The target is the ParE toxin of an archaeal parDE type II toxin-antitoxin system.

Target sequence: MTYKAFFTPTFEKQLKQAKKKDKTLSDRLKKSIKKVCENHEAGKPLKHDLKGTRRIHLNPFVLVYSIEGETVAFHYYEHHDKAY

Starting minibinder: DLEARLTEALERANKSVEVDVEASERDVFIFIYKKDSDRTLIFNAVLNDEGEYTLYVNIGGRQIELAKVPARDFPREVVKAARRFMRLRFRSQ

This is the structural model for those sequences.
């Protein structure tokens, strides 16, 4: 089963900011992207999962993504406290 | 080897970018970051059972399928596409 990856404009900007300001987070984000593409069910469903939205923990952050057909759509990451 | 080859080729092709390549068994991700800007280009390539990569570009909230190429040709073809899209996305000459 083959999935392609889509990146929202919000997440693209966040990746750039992490690359410049937090190399550890940047590396963890890229590794999580690979992990999700290898196993799209690695994250847990969000409370209001109307479109297959899932999250994967990158303490203190969570990365939010969804599965849309054969596409994994990466939406954004945010601090665990805000992700609720 | 593939990650180093692509990184070196792309950073040599445009000195205004930083490049990260993440490859796994079936996926290649190429993250291209414009220095002193919040602009990025992201390529994703997915390998099928017949040894062909399908190459996608993510640019400004859009995803475009660019090509399907044999794995042997992939390094040359992705560098070629990335050079073209760096010009378009980063507005360099």
């Amino acid at each position: 089963m083959t999935y392609k990856a889509f990146f929202t404009p919000t997440f693209e900007k966040q990746l750039k900011q992490a690359k410049k300001k937090d190399k550890t987070l940047s590396d963890r984000l890229k590794k999580s992207i690979k992990k999700v593409c290898e196993n799209h069910e690695a994250g847990k469903p969000l409370k209001h999962d109307l479109k297959g939205t899932r999250r994967i923990h990158l303490n203190p952050f969570v990365l939010v993504y969804s599965i849309e057909g054969e596409t994994v759509a990466f939406h954004y990451y945010e601090h665990h406290d805000k992700a609720y | 080897d593939l990650e180093a080859r692509l990184t070196e080729a792309l950073e040599r092709a445009n000195k205004s970018v930083e490049v990260d390549v993440e490859a796994s068994e079936r996926d290649v991700f190429i993250f291209i970051y414009k220095k002193d800007s919040d602009r990025t280009l992201i390529f994703n390539a997915v390998l099928n059972d017949e040894g062909e990569y399908t190459l996608y570009v993510n640019i400004g909230g859009r995803q475009i399928e660019l090509a399907k190429v044999p794995a042997r040709d992939f390094p040359r073809e992705v560098v070629k596409a990335a050079r073209r899209f760096m010009r378009l996305r980063f507005r360099s000459q």

Every structure and every statement about binding here came from calculation rather than experiment.

Trial 1 made the swaps Arg62Glu and Gln63Arg on the binder's fifth strand, and the predicted effect was negative. Gln63 had lain against target Lys4 and Phe6 and hydrogen-bonded to the backbone of target Ala5, whereas arginine kept only the Lys4 contact. Position 62 just grazed target Phe6 either way, so position 63 seemed the likelier cause. The starting sequence remained the working design.

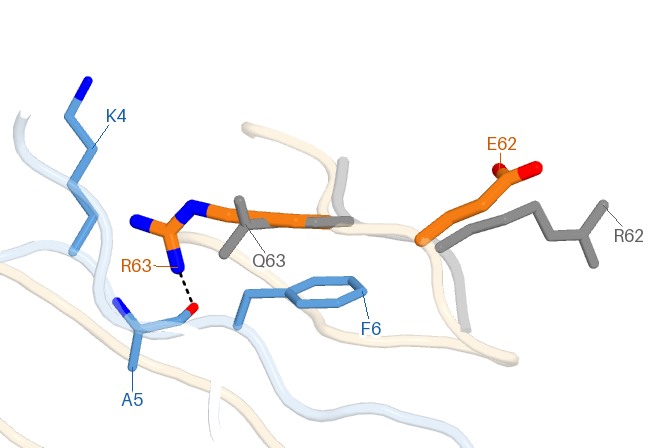
Gln63Arg and Arg62Glu beside target Lys4, Ala5 and Phe6, with old side chains in gray, new ones in orange and target residues in blue. Here and below, any dashes link polar atoms that lie close in one sampled model; only those that persist from model to model count as bonds in the text.

Trial 2, Asn44Tyr on strand 3 with Ile59His on strand 4, scored far below the working design. Tyrosine leaned on target Lys4 and Ala5 but traded the hydrogen bond to the Ala5 backbone for one to the backbone of target Tyr3. Binder Asn58 also lost its bond to Ala5, and His59 gave up a faint touch on target Glu12. Disturbed hydrogen bonding along the target's strand may have outweighed the new contacts.

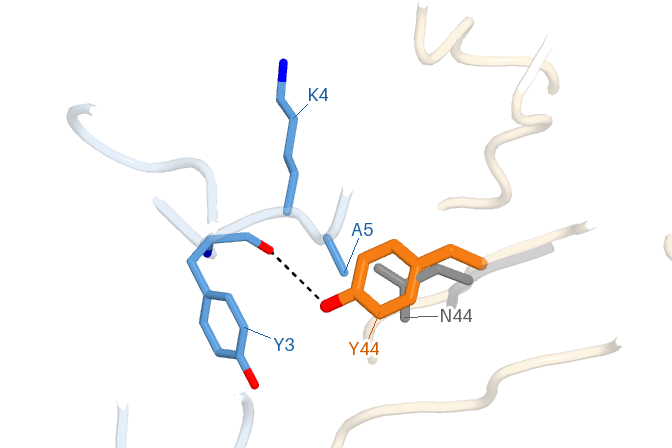
Asn44Tyr with target Tyr3, Lys4 and Ala5.

In trial 3, Phe29Glu on strand 2 and Asn58Ile on strand 4 were strongly disfavored by the calculation. Phe29 had nestled among target Ala5, Phe7, Ile33, Lys34 and Cys37, while Asn58 had hydrogen-bonded to the backbone of Ala5 and Phe7. The variant could not be placed reliably, but a charge in a greasy patch and a side chain unable to hydrogen-bond were both plausible liabilities.

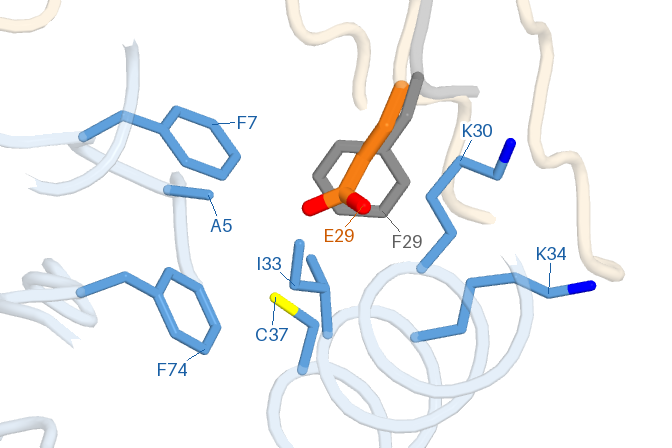
Phe29Glu laid onto the earlier pose, near target Ala5, Phe7, Ile33, Lys34 and Cys37.

Trial 4 paired Phe29Leu with Tyr56Phe on strand 4 and was predicted to be tolerated, with no real change. Leucine reached less of the target but held on to Phe7 and Ile33, and position 56 rested on target Lys4 with or without its hydroxyl. Binder Glu22 lost its salt bridge to target Lys34. Neither swap was kept.

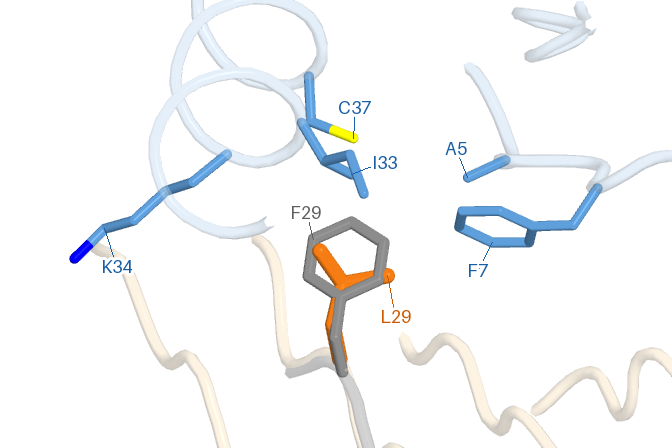
Phe29Leu among target Ala5, Phe7, Ile33, Lys34 and Cys37.

Trial 5 combined Ile42Met on strand 3 with Gln63Trp, and predicted affinity was much lower. Ile42 had touched target Phe7, and Gln63 had sat along target Lys4, Ala5 and Phe6. Tryptophan may have been too bulky there, but without a trustworthy model of the complex neither swap could be singled out.

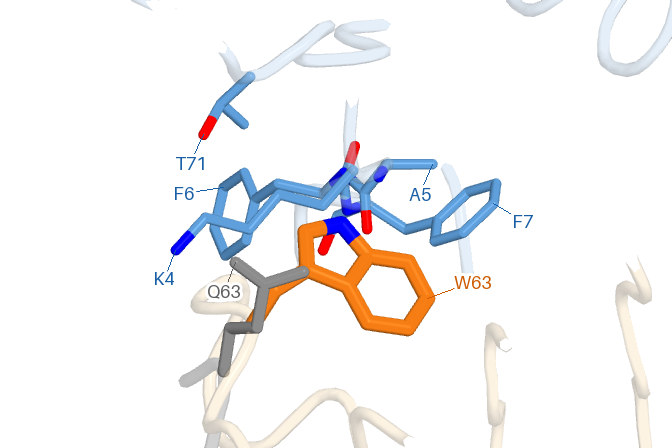
Gln63Trp superimposed on the earlier pose, beside target Lys4, Ala5, Phe6, Phe7 and Thr71.

For trial 6, Asp20Phe on strand 1 and Gly60Ile in a loop were predicted to be very damaging. Asp20 had formed salt bridges with target Lys19 and Lys30, which phenylalanine could not replace. Gly60 had only brushed target Pro9 and Glu12, though a branched residue might have strained its turn. Both explanations were tentative, since the binding arrangement was uncertain.

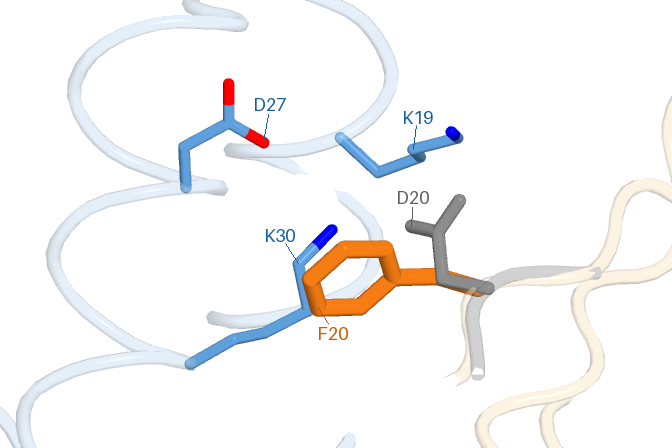
Asp20Phe laid onto the earlier pose, with target Lys19, Asp27 and Lys30.

Trial 7 introduced two loop swaps, Ser24Gln and Ser37Gln, and scored below the working design. Gln24 stayed against target Lys34 and added a hydrogen bond to its backbone, while position 37 kept its backbone hydrogen bond to target Lys16. The contacts did not explain the decline.

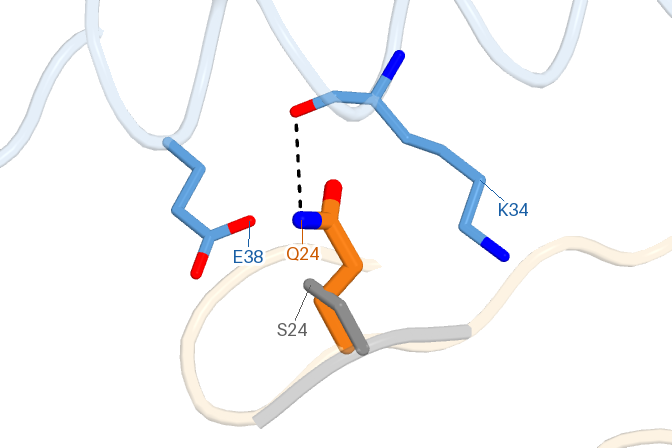
Ser24Gln beside target Lys34 and Glu38.

With Ser37Glu and Ile42Tyr in trial 8, the predicted effect was strongly negative. The old residues had supplied a backbone hydrogen bond to target Lys16 and a nonpolar contact with target Phe7, respectively. No dependable placement emerged for the variant. One possibility was that tyrosine crowded a space shared with binder Phe29, which also touched Phe7.

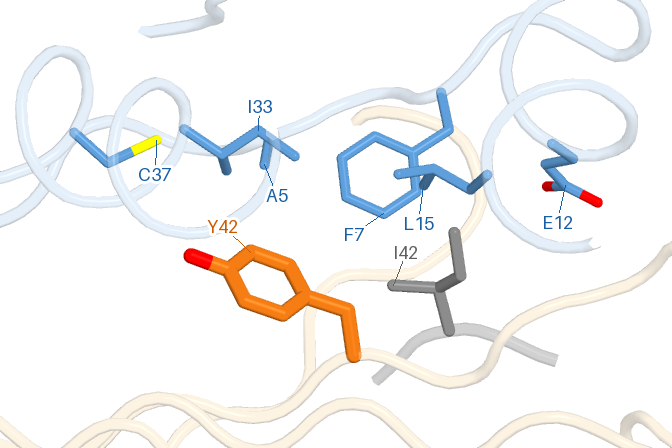
Ile42Tyr with target Phe7, Glu12, Leu15 and Ile33.

Trial 9, Phe31Glu on strand 2 plus Gln63Lys, was heavily disfavored by the calculation. Phe31 had covered target Phe7, Leu15, Lys30 and Ile33, a largely hydrophobic surface on which a carboxylate would probably be costly to bury. The new contacts could not be assigned with confidence, and the lysine may have contributed too.

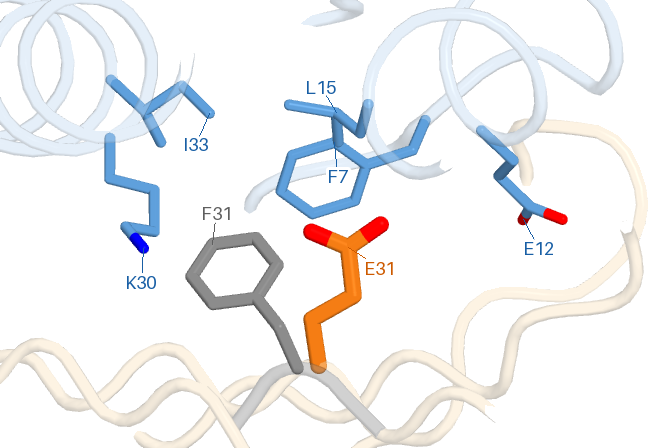
Phe31Glu overlaid on the earlier pose, among target Phe7, Leu15, Lys30 and Ile33.

Trial 10 brought Asn58Ser together with Arg89Glu in the second helix, and predicted affinity was lower. Serine barely reached the target, giving up the hydrogen bonds to the backbone of Ala5 and Phe7, presumably because it was too short. Arg89 had made only glancing contact with target Glu12, so its loss looked less important.

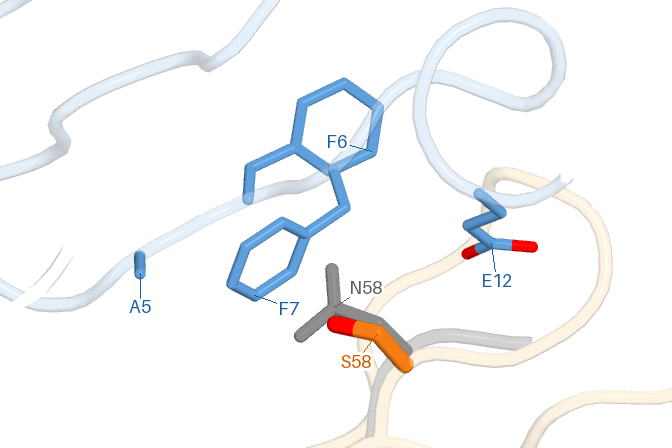
Asn58Ser near target Ala5, Phe6, Phe7 and Glu12.

Trial 11 made Asp27Val on strand 2 and Gln63Leu, and the predicted effect was positive. Binder Asp27 had hardly met the target, whereas valine settled against target Cys37 and Glu38. Leu63 gave up the hydrogen bond to target Ala5 but lay across Lys4, Ala5 and Phe6. Added nonpolar contact probably helped, though neither swap was tested alone. Both entered the working design.

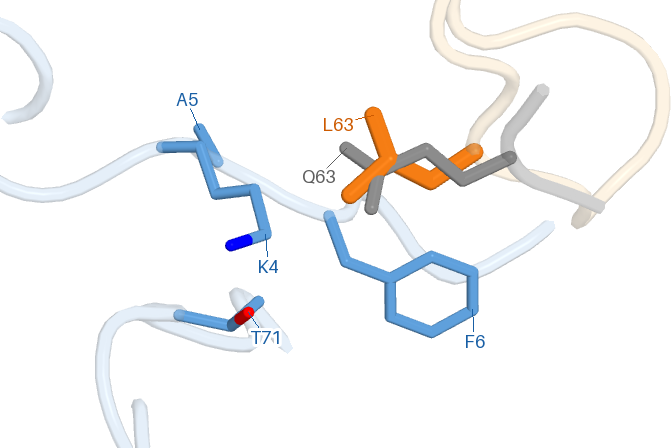
Gln63Leu with target Lys4, Ala5, Phe6 and Thr71.

In trial 12, Tyr33Asp on strand 2 and Asn58Leu scored below the new working design. Asp33 formed a salt bridge with target Lys19 in place of the ring's packing against Lys16 and Lys19. Leu58 touched target Ala5, Phe6 and Phe7 but could not hydrogen-bond to their backbone. Salt bridges gained elsewhere apparently did not make up for these losses.

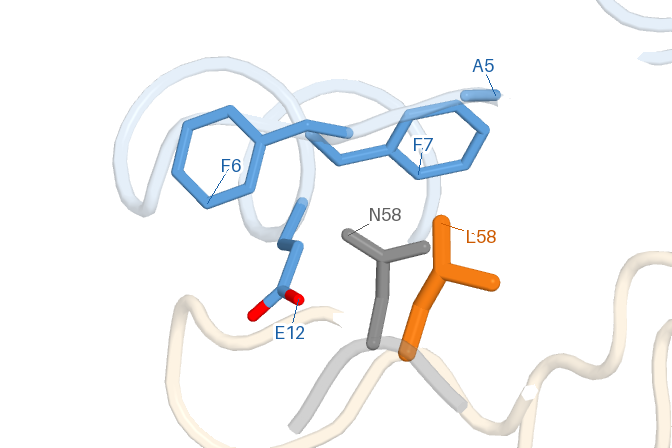
Asn58Leu beside target Ala5, Phe6, Phe7 and Glu12.

Asn58Lys and Gly60Asn, in trial 13, were predicted to be damaging. Lys58 touched target Phe6 and made a salt bridge with target Glu12, again at the expense of the backbone hydrogen bonds, and Asn60 found no stable partner. Binder Asp20 also ended up near the like-charged target Asp27. An ion pair seemed a poor substitute for the asparagine's hold on the strand.

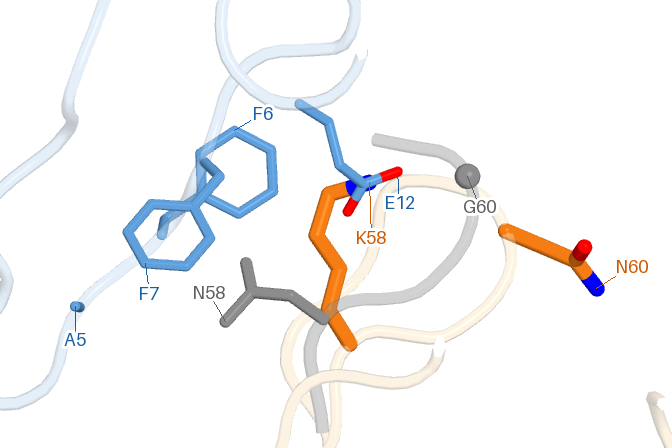
Asn58Lys and Gly60Asn with target Ala5, Phe6, Phe7 and Glu12.

Trial 14 joined Phe29Ser to the loop swap Gly61Phe, and predicted affinity was far lower. Serine retained only target Phe7, letting go of Ala5, Ile33, Lys34 and Cys37. Phe61 picked up target Pro9, but that was probably small compensation for uncovering the hydrophobic patch.

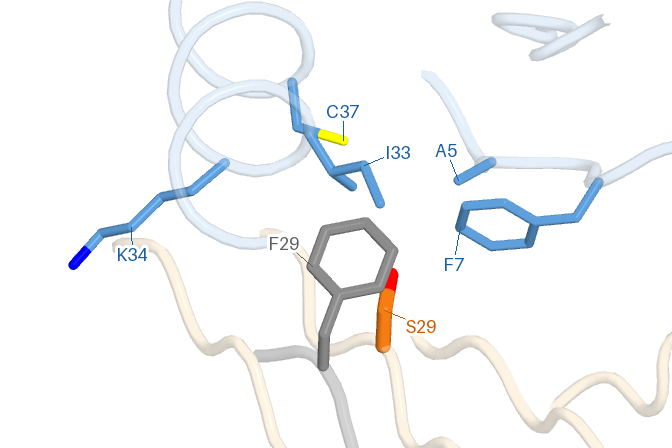
Phe29Ser among target Ala5, Phe7, Ile33, Lys34 and Cys37.

Trial 15 combined Phe29Leu with Ile42Phe and was favored by the calculation. Leu29 drew back to target Ile33 and Lys34, while Phe42 extended beyond target Phe7 to Glu12 and Leu15. Binder Phe31 also regained a contact with Phe7 that it had lost in trial 11. Since Phe29Leu had been part of a neutral pair in trial 4, the smaller residue may have made room for the new ring, although the two effects were not separated. Both swaps were carried forward.

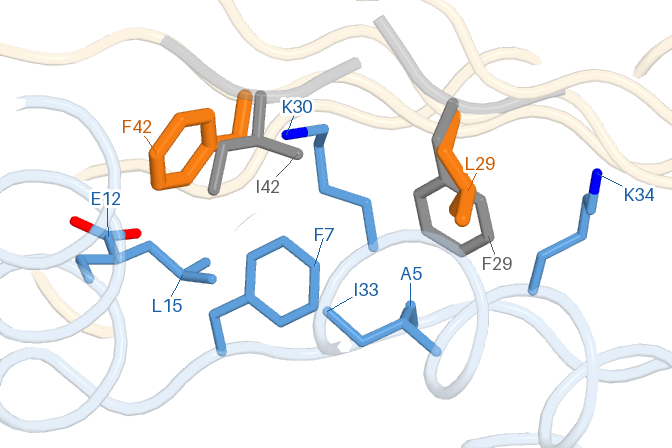
Phe29Leu and Ile42Phe with target Phe7, Glu12, Leu15, Ile33 and Lys34.

Trial 16, Phe42His with Arg62Val, scored about level with the working design. Histidine preserved the contacts with target Phe7, Glu12 and Leu15 and added a hydrogen bond to Glu12, suggesting that a ring's coverage mattered more than its polarity. Position 62 still only skimmed target Phe6. The pair was not adopted.

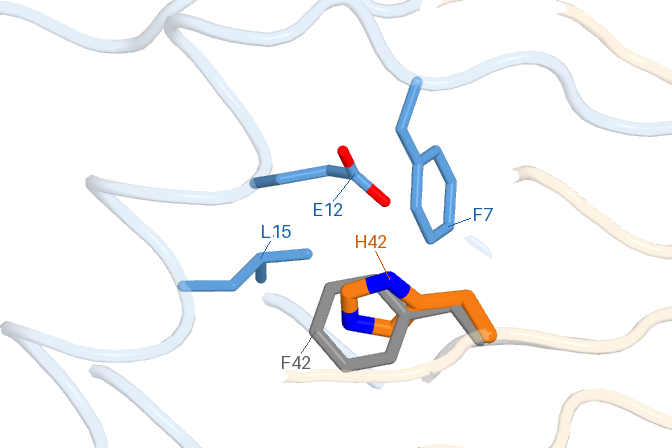
Phe42His beside target Phe7, Glu12 and Leu15.

In trial 17, Lys34Leu on the binder's second strand and Phe42Tyr were predicted to be tolerated, without a gain, and the working design stayed as it was. Tyr42 covered the same target residues as phenylalanine and hydrogen-bonded to the Glu12 backbone. Position 34 lost its backbone hydrogen bond to target Lys16, while binder Asp38 gained one. The contrast with trial 8 fitted the idea that a ring at 42 needed the smaller Leu29, but those designs also differed elsewhere, including Ser37Glu.

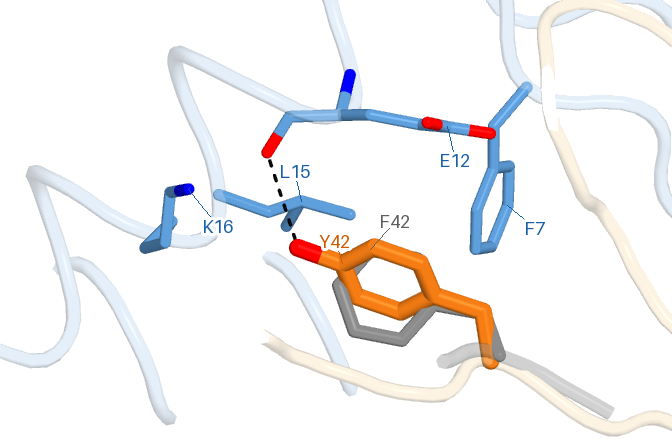
Phe42Tyr with target Phe7, Glu12, Leu15 and Lys16.

The best design overall came from trial 15. It carried Asp27Val, Phe29Leu, Ile42Phe and Gln63Leu, and its predicted affinity was far higher than that of the start, with a confidently modelled interface.

Final sequence: DLEARLTEALERANKSVEVDVEASERVVLIFIYKKDSDRTLFFNAVLNDEGEYTLYVNIGGRLIELAKVPARDFPREVVKAARRFMRLRFRSQ

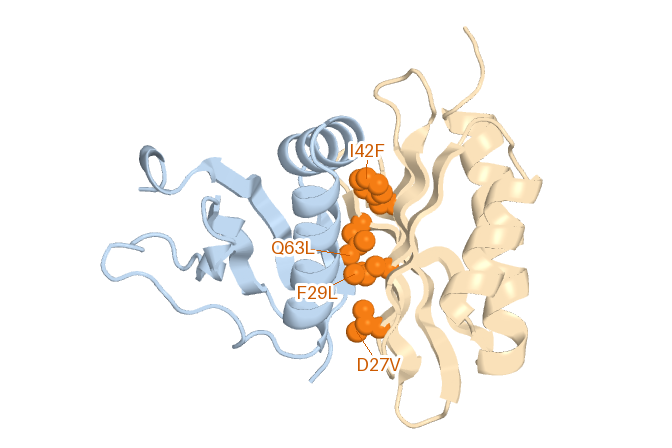
The whole final complex, with the target in pale blue, the binder in pale orange and side chains that differ from the start as orange spheres.

Taken together, the predictions favored a binder that covered target Phe7, Leu15 and Ile33 with a hydrophobic residue at 29, phenylalanine at 31 and a ring at 42. Alongside Leu29, that ring could be phenylalanine, histidine or tyrosine. On the flanks, they favored the combination of Val27 against target Cys37 and Glu38 and Leu63 across target Lys4, Ala5 and Phe6. The preferred designs also kept their polar anchors: Asn44 and Asn58 hydrogen-bonding to the target's strand backbone, and Asp20 and Glu22 pairing with target Lys19, Lys30 and Lys34.

Because the swaps came in pairs, the warnings for single positions were inferences. The calculations argued against charged or small polar residues in the hydrophobic center, against replacing either asparagine or removing the acid at 20, and against positive or very bulky side chains at 63. An extra hydrogen bond or salt bridge was no guarantee of higher predicted affinity, especially when it came at the cost of existing packing or bonds to the target's backbone.